The binder covered a surface of the Rothia head-to-tail stopper made of several strands, the loops and short helices beside them, and the basic N-terminal segment. This surface mixed histidines, arginines and threonines with a few hydrophobic side chains.

Target sequence: MSLIRKPRHTVTVVLRQEQDDGEGALDYVETGRIEVPCNVHPSSTTDVESFGVKPNDLYTVTAPPGIWPGDPLSLIVWEGDIYTQRGRLLKSRMGRATQHDKVYMERGNGTGL

Starting design, a helical minibinder of 85 residues: SIVIDELREKGKKDPSNYKDSALKIIRKYYSDEELINELSNLMDMYDVNDILVQMAKGIGDSSKQERSFEWLLEMIEELIEEFQQ

Co-folded model of the target and the binder:
Amino acid sequence: MSLIRKPRHTVTVVLRQEQDDGEGALDYVETGRIEVPCNVHPSSTTDVESFGVKPNDLYTVTAPPGIWPGDPLSLIVWEGDIYTQRGRLLKSRMGRATQHDKVYMERGNGTGL
Amino acid sequence: SIVIDELREKGKKDPSNYKDSALKIIRKYYSDEELINELSNLMDMYDVNDILVQMAKGIGDSSKQERSFEWLLEMIEELIEEFQQ
Repeated sequence: MSLIRKPRHTVTVVLRQEQDDGEGALDYVETGRIEVPCNVHPSSTTDVESFGVKPNDLYTVTAPPGIWPGDPLSLIVWEGDIYTQRGRLLKSRMGRATQHDKVYMERGNGTGL
Repeated sequence: SIVIDELREKGKKDPSNYKDSALKIIRKYYSDEELINELSNLMDMYDVNDILVQMAKGIGDSSKQERSFEWLLEMIEELIEEFQQ
């Protein structure tokens, strides 16, 4: 898609992994930060309801195919706010101009930054 | 452009059926079925009907929703231009 090749936004994906330090609590350790060109828009009512999220707190991120590095443990920084990736990366390959990678992101409560 | 102006006005008048109405408008000007299909995909990417309905009901962040709709119109225009090359 021409807009995928000319994305309107950039997000920072904060990669994390779980760490068990023997204390029995789950800790998250940052393993990297990657700036990703993408497009961001508010998520649909159906998706907001499906995730149980407030309408202003869920966004859909679309990126060029094959470049999204994040997973459900990742944080996403966009426009000064911190988000968490909700769910796995979704791939759409239905059209040459509109193929993309898609993720949902929920505005966080500061759980890692 | 005349097509984008029509698409913008339709978003104000018929938000719940926007995608189908928008594609009918586009077909008045363009007959390339690959272009029509890609524009249909683009509107699906944005869940455009739902965003426009949310805006009409005052649900969510209206400034981000308005920006997203205008950005969708820009993407539609760019895709049309790309297919005309």

Binder helix 3 lay against target His41 and the target loop from Gly95 to Thr98. Helix 4 met target Ser44 and Thr45, and helix 5 ran from target Trp78 toward Arg8 and Leu3. All structures and binding effects described here, however plausible, were computed rather than measured. Each variant was built from and compared with the best design so far, called the current lead.

## Variant 1

When Tyr18→Phe and Ile51→Asn were put into the binder, predicted affinity rose. In helix 4, Ile51 had rested against target His41, whereas Asn51 only grazed target Pro42. New hydrogen bonds joined binder Asp47 to target His41 and binder Tyr46 to target Asn39. These may explain the gain, although position 18, which made no steady target contact, could also have contributed. Both substitutions were carried forward.

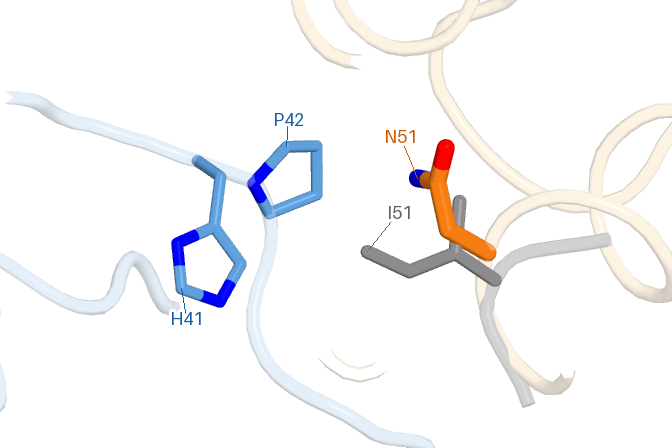
Ile51→Asn beside target His41 and Pro42, with the old side chain gray, the new one orange and target residues blue. The close-ups each come from a single predicted structure, whose polar contacts are dashed; the text goes by what most predictions agree on, which may be fewer bonds.

## Variant 2

The predicted grip of the Leu42→Phe, Glu82→Trp variant was looser than the current lead's. Binder Glu82, in helix 5, had formed a salt bridge with target Arg5, but the uncharged tryptophan merely brushed target Arg96. Either side chain at position 42 lightly touched target Thr98, which lost its hydrogen bond to binder Asn41. The polar losses may have outweighed gains elsewhere, and the pair was discarded.

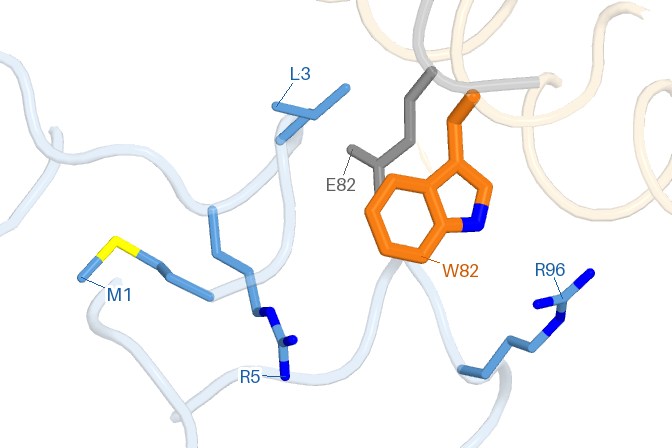
Glu82→Trp with target Met1, Leu3, Arg5 and Arg96.

## Variant 3

With Ser68→Asn and Leu79→Val applied to helix 5, binding was predicted to be reduced. Position 68 still made only glancing contact, and Val79 kept target Leu3 while adding Ala97. Binder Lys64 left target Tyr59 and replaced binder Arg67 as the partner of target Glu79, while binder Asp61 lost its backbone hydrogen bond to target Asn56. This rearrangement may have been the cost, and neither substitution was kept.

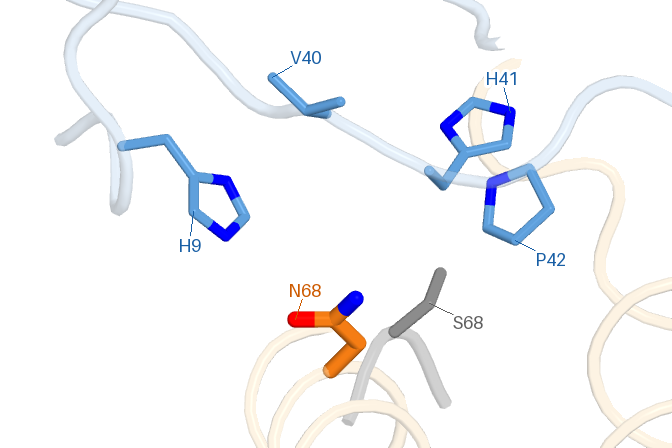
Ser68→Asn with target His9, Val40, His41 and Pro42.

## Variant 4

Swapping in Asn51→Leu and Met55→Lys produced a stronger predicted binder. Leu51 settled against target Pro42, a nonpolar ring that asparagine had scarcely reached. Binder Met75 gained contact with target Asn39, while the hydrogen bonds acquired in variant 1 disappeared. Better hydrophobic packing was a plausible cause, but Lys55, also in helix 4 and without a steady target contact, was not tested alone. This variant became the current lead.

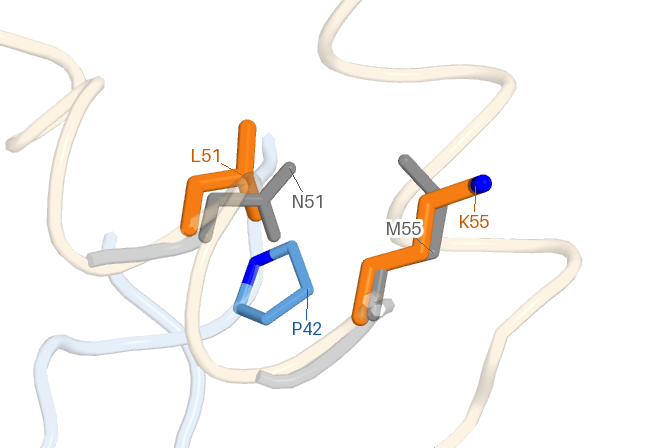
Asn51→Leu and Met55→Lys with target Pro42.

## Variant 5

Following Gln54→Arg and Lys64→Phe, the binder was expected to bind about as tightly as the current lead. Arg54 preserved glutamine's hydrogen bond to the backbone of target Ser43. In helix 5, Phe64 retained lysine's packing against target Tyr59 and Trp78 and added Val40, His41 and Pro42. Loss of the salt bridge from binder Arg67 to target Glu79 may have offset the broader contact. The pair was not adopted.

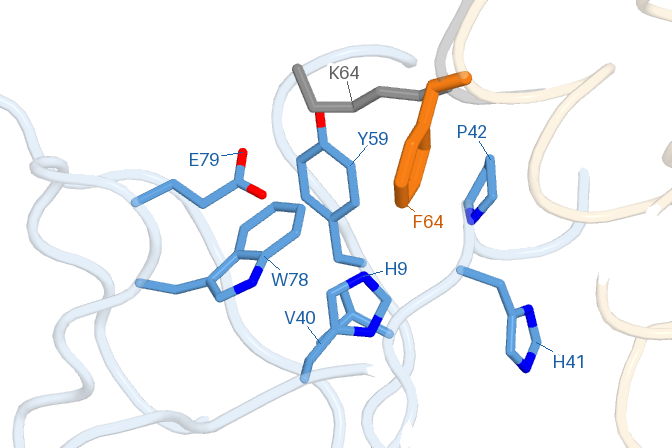
Lys64→Phe with target residues including Val40, His41, Pro42, Tyr59 and Trp78.

## Variant 6

For Glu78→Ser, the computed effect on binding was essentially null. This helix 5 position gave up its salt bridge with target Arg8, and the serine lay against target Leu3. Binder Leu42 and Met75 also lost some packing. The bridge thus appeared dispensable, but the current lead was retained.

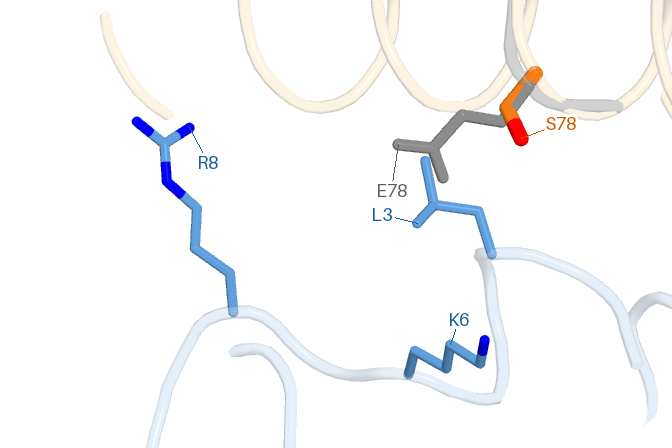
Glu78→Ser with target Leu3, Lys6 and Arg8.

## Variant 7

When Asn41→Asp and Trp71→Tyr were introduced, predicted affinity held about steady. Binder Asn41, in helix 3, had hydrogen-bonded to target Thr98, whereas aspartate only skimmed that residue and its loop. In helix 5, Tyr71 lay against target Arg8 and His9 as tryptophan had, suggesting that the larger ring was unnecessary. Neither substitution was carried forward.

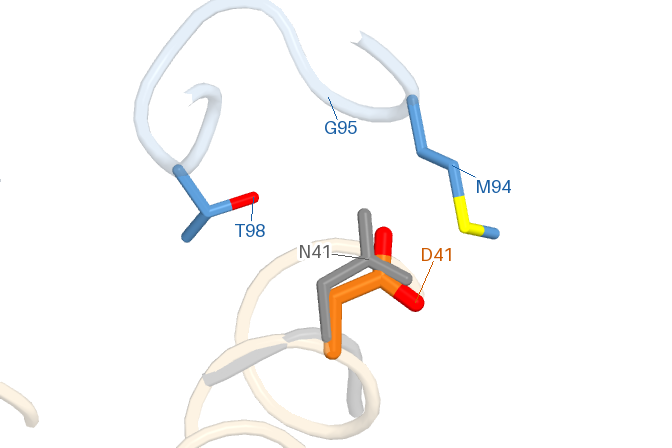
Asn41→Asp with target Met94, Gly95 and Thr98.

## Variant 8

The Glu78→Asp variant's modelled grip was not appreciably tighter or looser than before. The shorter acid still formed a salt bridge with target Arg8, although binder Leu79 slipped off target Leu3. Together with the serine result, this suggested a tolerant position. Glu78 stayed.

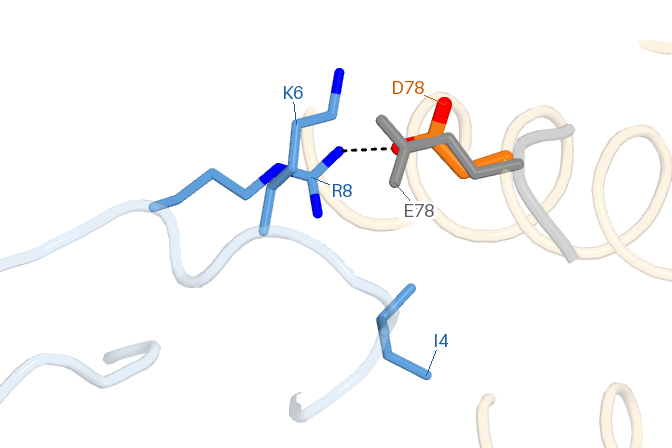
Glu78→Asp with target Ile4, Lys6 and Arg8.

## Variant 9

With Met75→Asp applied to helix 5, predicted binding was maintained. Packing against target Arg8 and Asn39 gave way to a salt bridge with Arg8. Among other shifts, binder Glu78 lost its own bridge to that arginine, so the new acid may simply have taken over an existing role. The substitution was not kept.

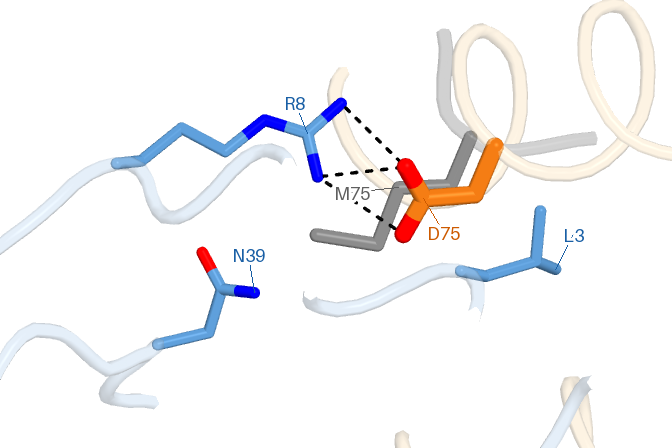
Met75→Asp with target Leu3, Arg8 and Asn39.

## Variant 10

Swapping in Tyr46→Gln and Lys64→Ile gave a far weaker predicted binder. Binder Tyr46, at the end of helix 3, had lain against target His41, but glutamine instead hydrogen-bonded to target Asp47 and Tyr104. Ile64 met target Pro42 in place of Tyr59 and Trp78. The whole binder shifted, and its Met45 lost both a backbone hydrogen bond to target His41 and packing against target Thr62. The new contacts apparently could not make up for the original seating. Neither substitution could be blamed alone, and both were dropped.

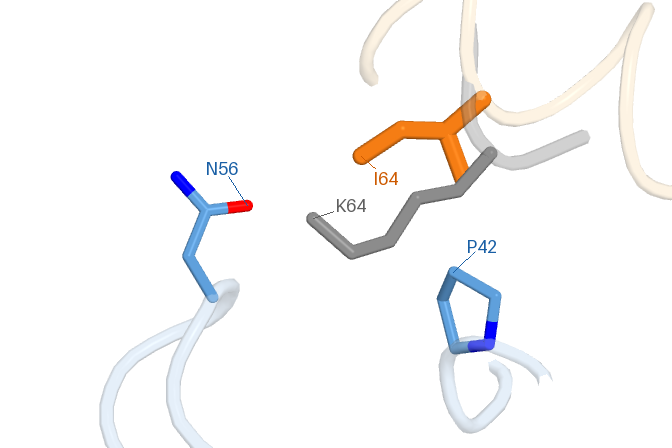
Lys64→Ile with target Pro42 and Asn56, the old binder laid onto the new pose.

## Variant 11

Following Lys64→Phe and Ser68→Trp, the binder was expected to bind less tightly. Phe64 again covered target Tyr59 and Trp78, and Trp68 pressed on target His41, which serine had only grazed. Backbone hydrogen bonds from binder Met45 to target His41 and from binder Asp61 to target Asn56 were lost. Since Phe64 had been tolerated in variant 5, crowding by tryptophan was a reasonable but unproven explanation. The pair was rejected.

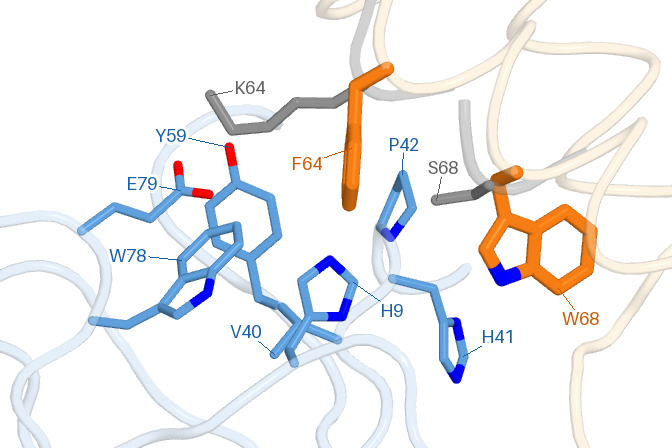
Lys64→Phe and Ser68→Trp with target residues including His41, Pro42, Tyr59 and Trp78.

## Variant 12

The computed effect of Glu38→Leu on binding was unfavorable. From helix 3, binder Glu38 had hydrogen-bonded to the backbone of target Arg96, Ala97 and Thr98, and to the Thr98 side chain. A carboxylate can gather the amide and hydroxyl donors of such a loop, whereas leucine cannot, and it lay against target Leu3 instead. This single substitution pointed to Glu38 as an anchor, and the glutamate was retained.

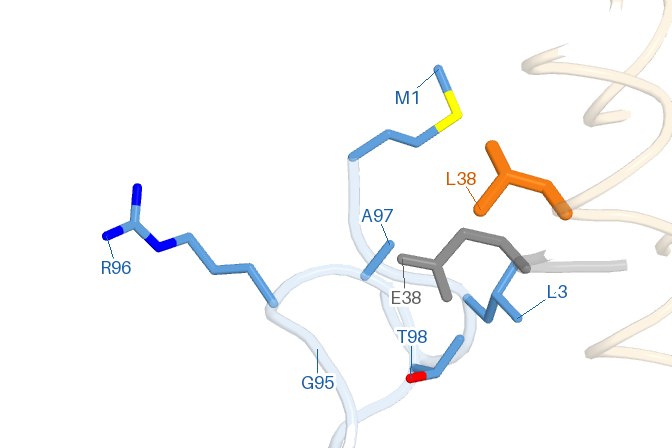
Glu38→Leu with target Met1, Leu3 and Gly95 through Thr98.

## Variant 13

When Tyr46→Arg and Glu82→Asp were put in, predicted affinity fell. Arg46 lay against target His41 as tyrosine had. Binder Glu82 had no steady partner in the current lead, and aspartate only brushed target Leu3, which lost its contact with binder Leu79. These modest changes did not clearly explain the decline. The pair was set aside.

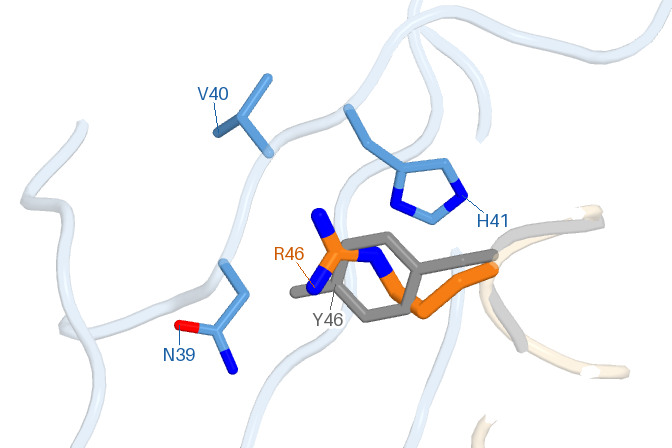
Tyr46→Arg with target Asn39, Val40 and His41.

## Variant 14

The Asp50→Asn, Gly60→Leu variant had a looser predicted grip. In helix 4, Asn50 stayed against target Ser44 but lacked aspartate's hydrogen bonds to the backbone and side chain of target Thr45. In the following binder loop, Leu60 reached target Pro42, whereas glycine had lain near target Asn56, and binder Asp61 lost its backbone bond to Asn56. Either removing the charge or constraining the loop could have been responsible. Neither substitution was kept.

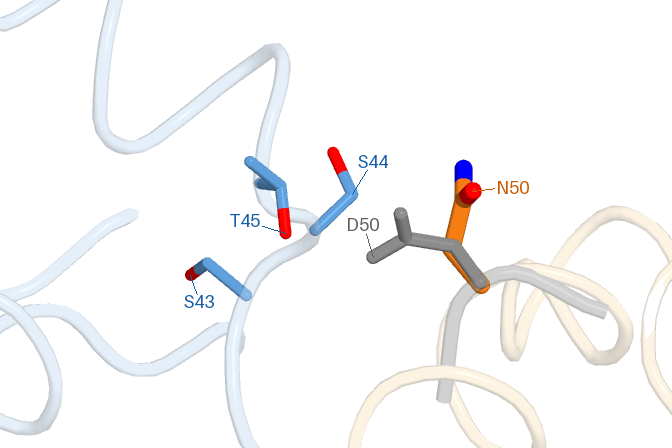
Asp50→Asn with target Ser43, Ser44 and Thr45.

## Variant 15

With Trp71→Glu applied, predicted binding was enhanced. Glutamate preserved this helix 5 position's packing against target Arg8 and His9 and added a hydrogen bond to His9. Binder Ser68 also settled against target His41. An acidic hydrogen-bond acceptor probably suited this basic patch better than an aromatic ring, consistent with the lack of gain when tyrosine was tried in variant 7. This variant became the current lead.

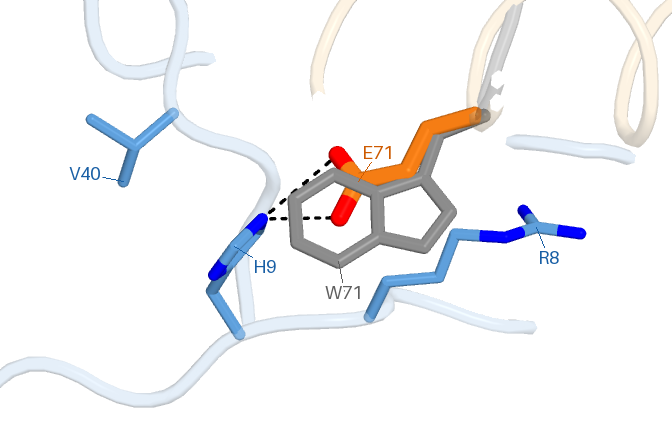
Trp71→Glu with target Arg8, His9 and Val40.

## Variant 16

Swapping in Glu34→Arg left a design predicted to bind much like the current lead. Binder Glu34, in helix 3, had formed a salt bridge with target Arg96, while arginine found no steady partner. Tolerance of a charge reversal suggested that this bridge contributed little. Glu34 remained.

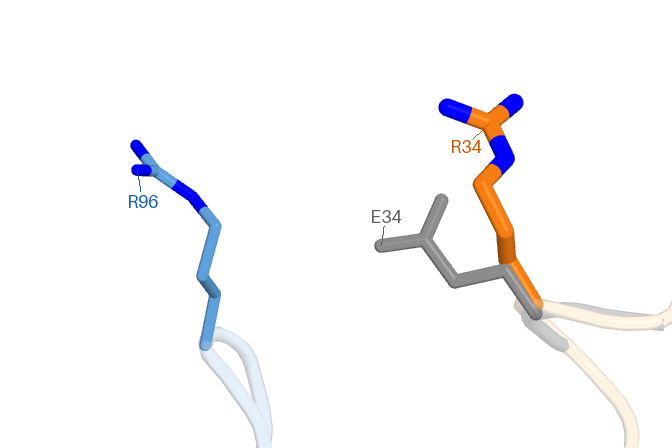
Glu34→Arg with target Arg96.

## Variant 17

Following Glu81→Lys, the binder was expected to bind about as tightly as before. Neither side chain at this helix 5 position made lasting contact with the target, which probably explained the indifference. The substitution was not adopted.

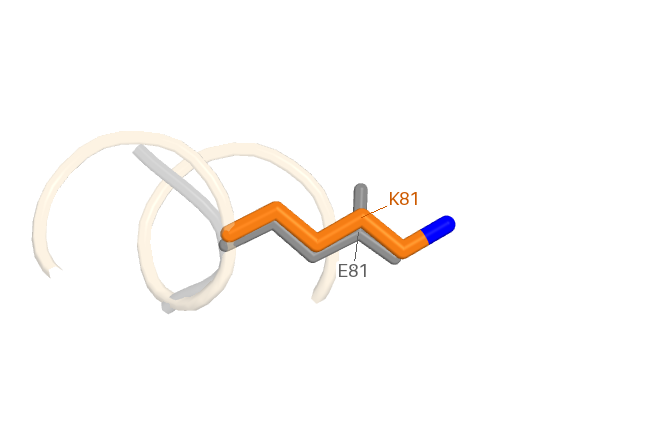
Glu81→Lys, with no target residue close enough to be drawn.

## The resulting design

The best design overall was variant 15, which differed from the start by Tyr18→Phe, Ile51→Leu, Met55→Lys and Trp71→Glu. Its predicted binding was far better than the starting design's, and its interface was modelled with confidence.

Final sequence: SIVIDELREKGKKDPSNFKDSALKIIRKYYSDEELINELSNLMDMYDVNDLLVQKAKGIGDSSKQERSFEELLEMIEELIEEFQQ

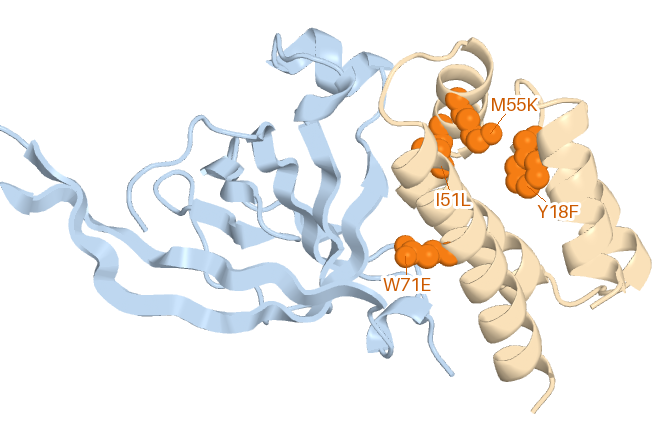
The final complex, with the target pale blue, the binder pale orange and side chains that differ from the start as orange spheres.

Against this target, the predictions favored acids placed where they could accept hydrogen bonds. The clearest cases were binder Glu38 at the target loop ending in Thr98 and binder Glu71 at target Arg8 and His9. Paired substitutions gave less direct support to binder Asp50 at target Thr45. In the middle of the interface, the favored designs set binder Tyr46 against target His41, binder Leu51 against target Pro42 and the long side chain of binder Lys64 against target Tyr59 and Trp78. They also kept binder positions 60 and 68 small and preserved the backbone hydrogen bonds of binder Met45 and Asp61.

Salt bridges from binder positions 34 and 78 appeared optional, and extra hydrophobic contact did not reliably help. The predictions argued against replacing binder Glu38 with a nonpolar residue and, more tentatively, against neutralizing its Asp50, exchanging its Tyr46 for a flexible polar side chain, or crowding target His41 and Pro42 from binder positions 60 and 68.